# Reshaping a helical minibinder against an actinomycete recombinase

The target is a RecA/RadA recombinase from Actinomycetes, possibly just one domain of it.

Target sequence: MATNEVFRDADHLTLPVAEGVKSGAPVTVGSLVGVAITDRADDGTATVRLKGASLLPVTGGGITQVGTPVYITSAGALNITATDNTLFGYALATKSSGSAEIPVRIAQV

The starting design is a helical minibinder of 78 residues, and it has no well-defined position on the target.

Starting sequence: SMMMKFTNKVYAMMEKDPKMAKAEKEVDDIFAKITVASMRGDKKEIIRLIKELRKVVKKYDKKIARFIERFLKMYANQ

A model of the two together, with the target as the first chain:
């Protein structure tokens, strides 16, 4: 056991999140991506799950292949456009153009 | 959800009108913001964004813009 350990398991961390974040929302924290599992508290933090998969709304163009990269915008939306967005994870289902709740595997960093 | 059904109906109508291809990026950007506002329960922002969507769409397809207006009136009155 390393003497510089802070957490034994960092799959869930209490992290600062943007105003308005609710439980279930995809979020970024710097280069970290995950899903809030609590609402944003008065101190500006939420518990964020950094691994696994969640059923999440993904919008924009269609997804024709499982494993398509999914990106998060600065506003917190998920789509498949890489430009100016952050890799969030990978689609585990296809969708037509528009919005659909699909399972998304959260990217491991 | 009601917002997801609305979104998908707009996209389905857009696929039937080639002129809407010119608006696709703007429509995508607005619906991304609507998705976030919906997850936050921010009704005022949703209304503002639907009004923006109507304005963008009206430039290209009046039938789709009228559908958006009908949804906006229904949604704003709840």
């Amino acid at each position: 056991m390393a003497t510089n350990e802070v957490f034994r398991d960092a799959d869930h961390l209490t992290l600062p999140v943007a105003e308005g974040v609710k439980s279930g929302a995809p979020v970024t924290v710097g280069s970290l991506v995950g899903v809030a599992i609590t609402d944003r508290a008065d101190d500006g933090t939420a518990t964020v799950r950094l691994k696994g998969a969640s059923l999440l709304p993904v919008t924009g163009g269609g997804i024709t292949q499982v494993g398509t990269p999914v990106y998060i915008t600065s506003a917190g939306a998920l789509n498949i456009t890489a430009t100016d967005n952050t890799l969030f994870g990978y689609a585990l289902a296809t969708k037509s153009s528009g919005s659909a709740e699909i399972p998304v595997r959260i990217a491991q960093v | 959800s009601m917002m997801m059904k609305f979104t998908n109906k707009v996209y389905a109508m857009m696929e039937k009108d080639p002129k809407m291809a010119k608006a696709e990026k703007e429509v995508d950007d607005i619906f991304a913001k609507i998705t976030v506002a919906s997850m936050r329960g921010d009704k005022k922002e949703i209304i503002r964004l639907i009004k923006e969507l109507r304005k963008v769409v009206k430039k290209y397809d009046k039938k789709i813009a009228r559908f958006i207006e009908r949804f906006l009136k229904m949604y704003a009155n709840q």

All structures and outcomes here are computational predictions, judged at the interface, rather than measurements. Each variant is built on and compared with the best design so far, the reference. Substitutions are always in the binder.

## 1. D28E and T35V

Asp28 and Thr35 lie in the binder's second helix, with no dependable contacts yet. The variant is predicted to bind better and becomes the reference. Val35 rests against the target's Pro57 and Thr59, while Glu28 grazes Gly60. Trading a hydroxyl for a methyl plausibly suits the nonpolar proline ring, but either substitution could be responsible.

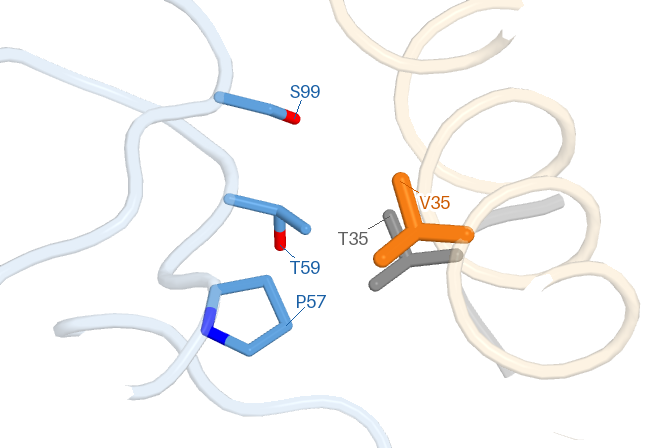
T35V near the target's Pro57, Thr59 and Ser99, with the old side chain gray, the new one orange and target residues blue. The close-ups each come from a single predicted structure, whose polar contacts are dashed; the discussion ignores those that don't recur across predictions.

## 2. R40K

Arg40, farther along the second helix, lies against the target's loop residue Gly20. With lysine, the design is predicted to bind worse, so arginine stays. Lys40 keeps both the contact and the charge, leaving the loss unexplained, though arginine's broad guanidinium may suit exposed backbone better.

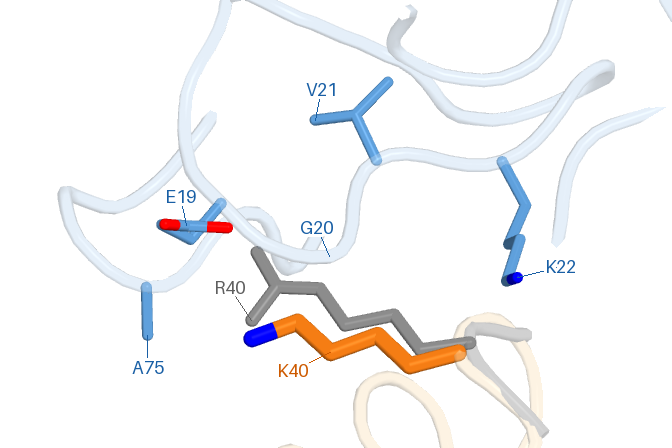
R40K beside target residues Glu19 to Lys22 and Ala75.

## 3. E28F

Glu28 only brushes the target's Gly60. Phenylalanine here is predicted to bind far worse and is dropped. The binder loses its defined placement, suggesting that this lightly engaged position is a poor home for a large hydrophobic ring.

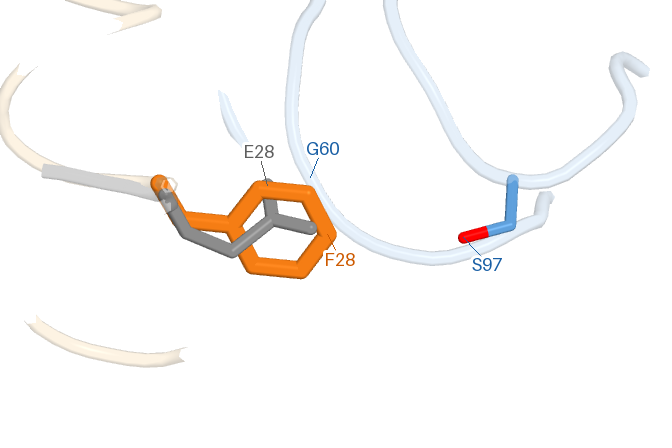
E28F with the target's Gly60 and Ser97.

## 4. T7S and R40W

Thr7, in the first helix, just reaches the target's Ser99, and Arg40 meets Gly20. Together the substitutions are predicted to bind much worse, and neither is kept. No reliable arrangement emerges. Serine removes a methyl and tryptophan replaces a flexible cation with a rigid ring, but their effects cannot be separated.

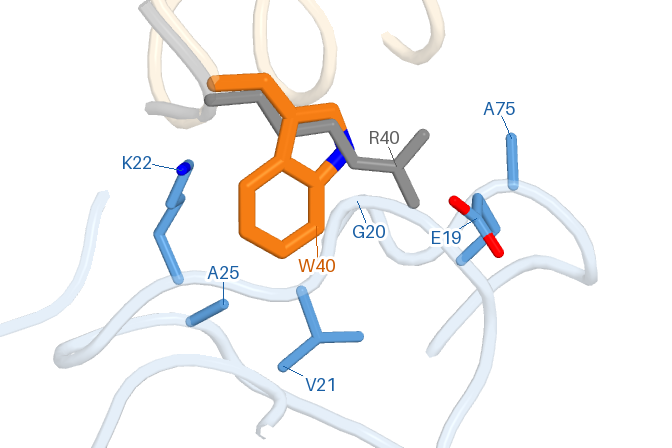
R40W among the target's Glu19 to Lys22, Ala25 and Ala75.

## 5. V36L

Val36, in the second helix, sits against the target's strand residues Gly76 and Ala77. The leucine variant is predicted to bind far worse, and valine remains. The docking becomes uncertain, probably because such small target residues let the helix come close, leaving little room for a longer side chain.

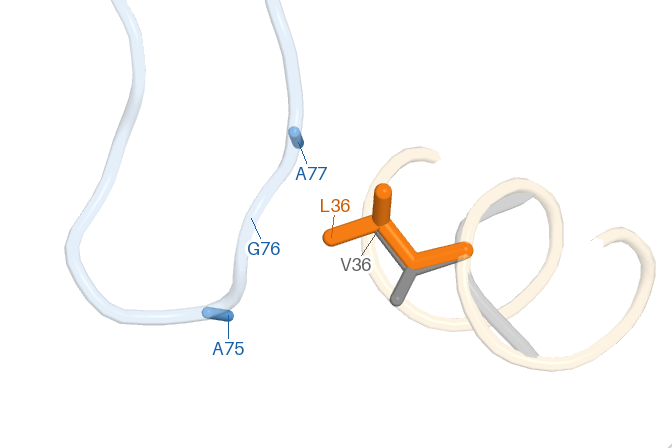
V36L, overlaid on the earlier design's pose, by the target's Ala75, Gly76 and Ala77.

## 6. E28L

Leucine now replaces Glu28, at the edge of the target's Gly60. This variant is predicted to bind far worse and is discarded. It too lacks a settled position. Since leucine fares like phenylalanine, losing the polar, charged group seems a likelier cause than aromatic bulk.

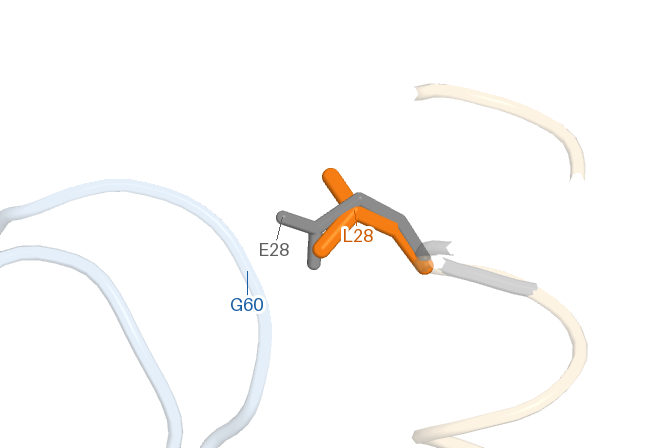
E28L, superposed on the earlier design's pose, near the target's Gly60.

## 7. M4E

Met4, early in the first helix, lies across the target's Ser99, Ala100 and Glu101. With glutamate, the binder is predicted to bind much worse, so methionine is retained. The complex is no longer well defined. The likely cost is giving up nonpolar packing while bringing a negative charge close to Glu101.

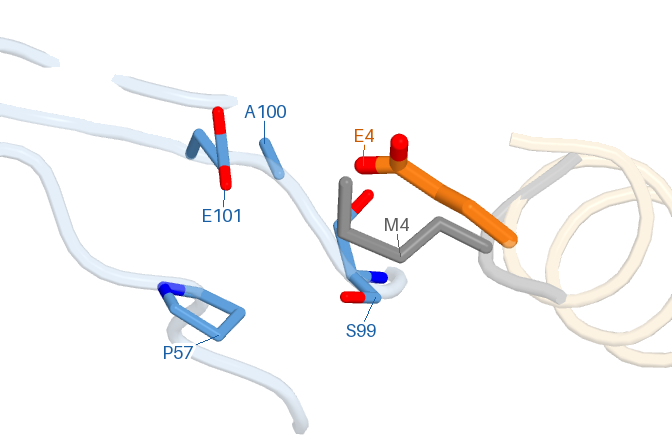
M4E with the target's Pro57, Ser99, Ala100 and Glu101.

## 8. T7E

Thr7 makes only glancing contact with the target's Ser99. The glutamate variant is predicted to bind better and takes over as the reference. Glu7 hydrogen-bonds to Thr59 and the Ser99 backbone and lies along Gly98 and Ser99, apparently reaching donors that threonine cannot. Elsewhere, the binder's Tyr11 settles against Gly60 and Gly98 and its Glu15 hydrogen-bonds to Ser97, although Met4 loosens.

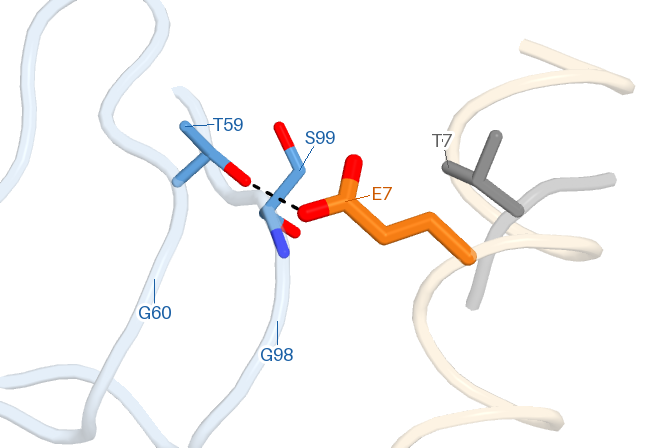
T7E among the target's Thr59, Gly60, Gly98 and Ser99.

## 9. V35T and R40K

In the reference, Val35 contacts the target's Pro57, Thr59 and Ala77, while Arg40 hydrogen-bonds to the backbone of Glu19 and Gly20. The pair is predicted to bind far worse and is set aside. The binder has no clear seat. R40K already cost something alone, and a hydroxyl at position 35 may add to that, though its share is unknown.

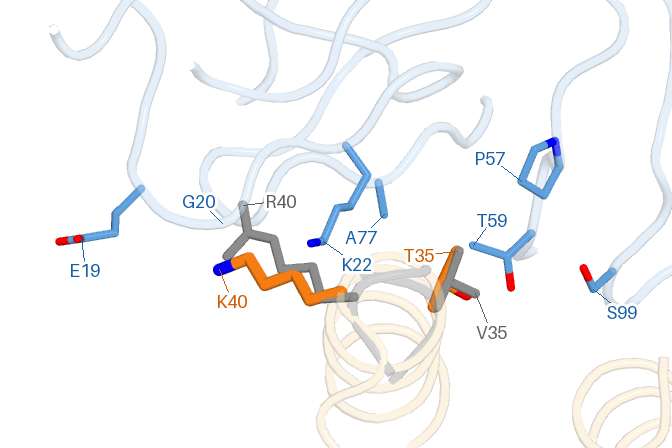
V35T and R40K with target residues including Glu19, Gly20, Pro57, Thr59 and Ala77.

## 10. Y11F

Tyr11, in the first helix, covers the target's loop residues Gly60, Ser97 and Gly98. Removing its hydroxyl gives a variant predicted to bind far worse, so tyrosine stays. Its placement is unreliable. A polar tip may matter here, but the hydroxyl has no modelled hydrogen bond to the target, and the contacts do not explain so large a loss.

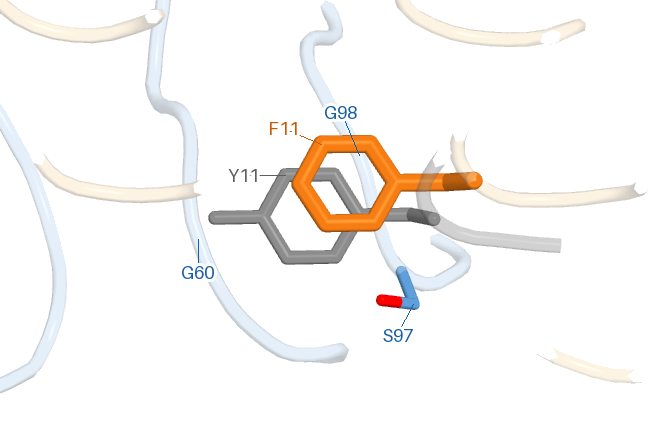
Y11F by the target's Gly60, Ser97 and Gly98.

## 11. M4V and Y11S

Met4 now skims the target's Pro57 and Ser99 to Glu101, while Tyr11 spans Gly60, Ser97 and Gly98. Shortening both is predicted to make binding much worse, and the reference stands. No consistent docking remains. The first helix presumably loses reach, but neither substitution can be singled out.

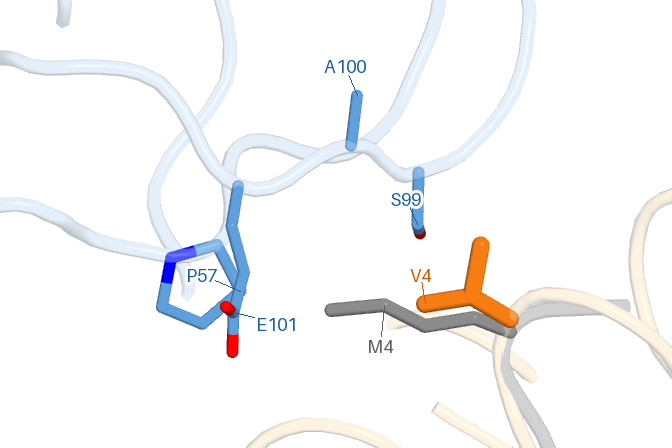
M4V near the target's Pro57, Ser99, Ala100 and Glu101.

## 12. Y11R

Arginine replaces the Tyr11 ring over the target's Gly60, Ser97 and Gly98. The variant is predicted to bind about as well as the reference, which is kept. Arg11 contacts only Gly98. The binder's Met4 packs more closely and Glu7 gains a hydrogen bond to Ser99, but the bonds from Glu7 to Thr59, Asn8 to the Ser99 backbone and Glu15 to Ser97 disappear. A long side chain with a polar end may be what tyrosine and arginine both supply.

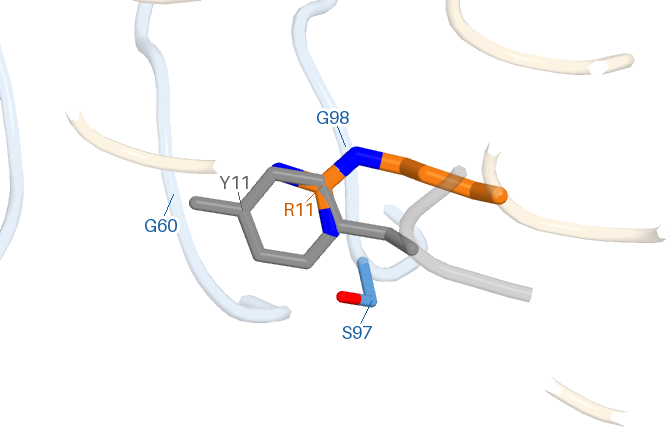
Y11R with the target's Gly60, Ser97 and Gly98.

## 13. E7Y

Glu7 links the target's Thr59 and Ser99 backbone through hydrogen bonds. Tyrosine in its place is predicted to bind far worse and is rejected. The binder's position becomes indeterminate, probably because the ring is too bulky here and cannot reproduce the carboxylate's bonding.

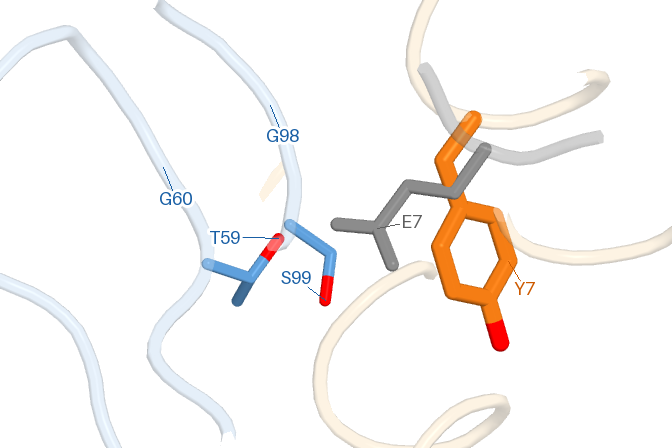
E7Y among the target's Thr59, Gly60, Gly98 and Ser99.

## 14. V35H

Val35 nestles against the target's Pro57, Thr59 and Ala77. The histidine variant is predicted to bind much worse, leaving valine in place. No convincing complex forms in the model. A larger, polar ring seems ill suited to a patch of methyl groups and proline carbons.

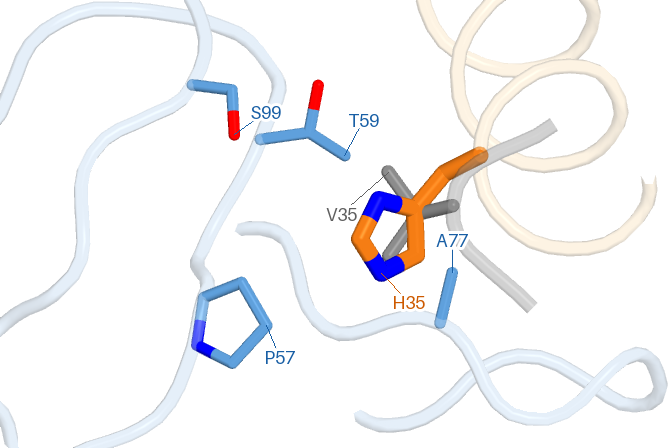
V35H with the target's Pro57, Thr59, Ala77 and Ser99.

## 15. M39Q

Met39, in the second helix, leans on the target's Pro26 and Pro57. With glutamine the design is predicted to bind better, and this becomes the reference. Gln39 itself scarcely meets Pro57. The gains lie elsewhere: the binder's Met4 contacts Ser99, Glu7 hydrogen-bonds to Ser99, and Lys25 contacts Thr83. Releasing the prolines may let both helices settle more favorably.

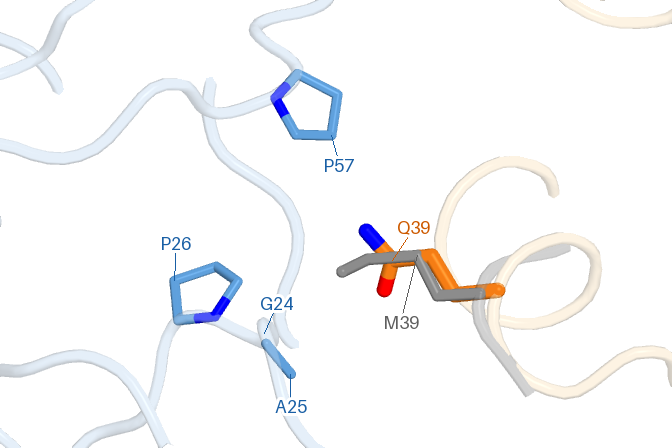
M39Q near the target's Gly24, Ala25, Pro26 and Pro57.

## 16. K25Q

Lys25, in the second helix, runs along the target's Thr81 and Thr83 and forms a salt bridge with Asp84. Glutamine is predicted to bind far worse, so lysine is retained. Gln25 holds no persistent contact. The binder's Glu28 and Val35 gain some packing and Met4 shifts toward Glu101, but Tyr11 leaves Gly60 and Glu7 loses a hydrogen bond to Ser99. The salt bridge probably anchors the whole arrangement.

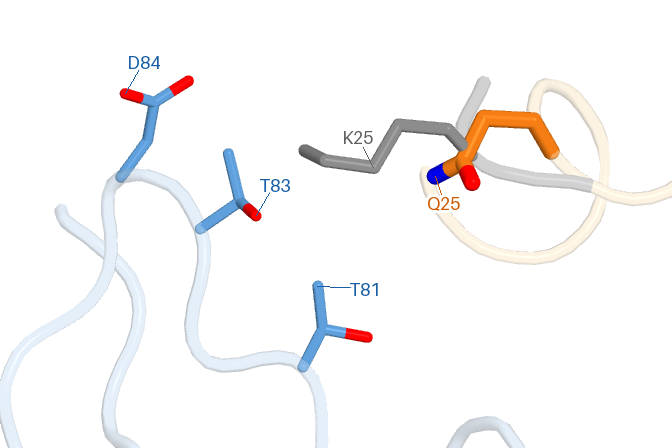
K25Q beside the target's Thr81, Thr83 and Asp84.

## 17. M4Q

Met4 rests on the target's Ser99 and Ala100. The glutamine variant is predicted to bind worse and is not adopted. Gln4 keeps only the Ser99 contact, and the binder's Glu7 loses a hydrogen bond to that residue. Alongside the larger loss with glutamate, this suggests that polarity is unwelcome here, and negative charge more so.

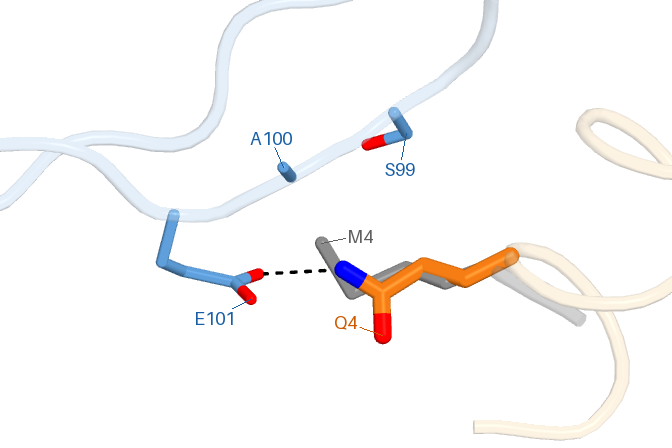
M4Q with the target's Ser99, Ala100 and Glu101.

## 18. V36T

Val36 fits against the target's Ala75, Gly76 and Ala77. Threonine, similar in shape, is predicted to bind worse, and valine stays. Thr36 touches Ala75 and hydrogen-bonds to its backbone, but gives up Gly76 and Ala77, while the binder's Glu7 loses a bond to Ser99. The new hydrogen bond apparently does not repay the lost nonpolar packing.

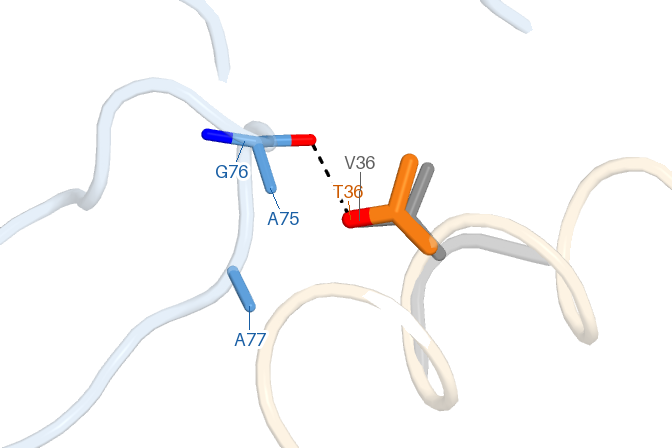
V36T by the target's Ala75, Gly76 and Ala77.

## The final design and what the target wants

The best design is variant 15, carrying T7E, D28E, T35V and M39Q. It is predicted to bind far better than the start, with a confidently modelled interface.

Final sequence: SMMMKFENKVYAMMEKDPKMAKAEKEVEDIFAKIVVASQRGDKKEIIRLIKELRKVVKKYDKKIARFIERFLKMYANQ

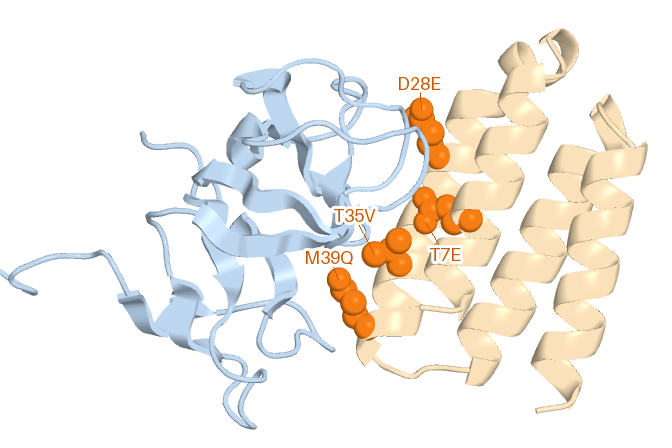
The whole final complex, with the target pale blue, the binder pale orange and side chains that differ from the start as orange spheres.

On the binder's first helix, the predictions favor polar groups that reach the target's loops. Glu7 hydrogen-bonds to Thr59 and Ser99, supported by Asn8 at the Ser99 backbone and Glu15 at Ser97, neither tested by substitution. Position 11 suits a long, polar-tipped residue such as tyrosine or arginine, and position 4 prefers nonpolar methionine over the target's Ser99 and Ala100.

On the second helix, they favor compact hydrophobic residues in the middle: Val35 against the target's Thr59 and Ala77, and Val36 against Ala75 to Ala77, with the untested Ala32 on Thr73. Charged residues flank them, with Lys25 pairing with Asp84, Glu28 hydrogen-bonding to Thr81, and Arg40 engaging the Glu19 and Gly20 backbone. At position 39, lightly engaged glutamine is preferred to methionine.

The predictions argue against added bulk at binder positions 35 and 36, polar side chains at 4 and 36, tyrosine at 7, phenylalanine at 11, hydrophobic residues at 28, lysine at 40, and removing the positive charge at 25.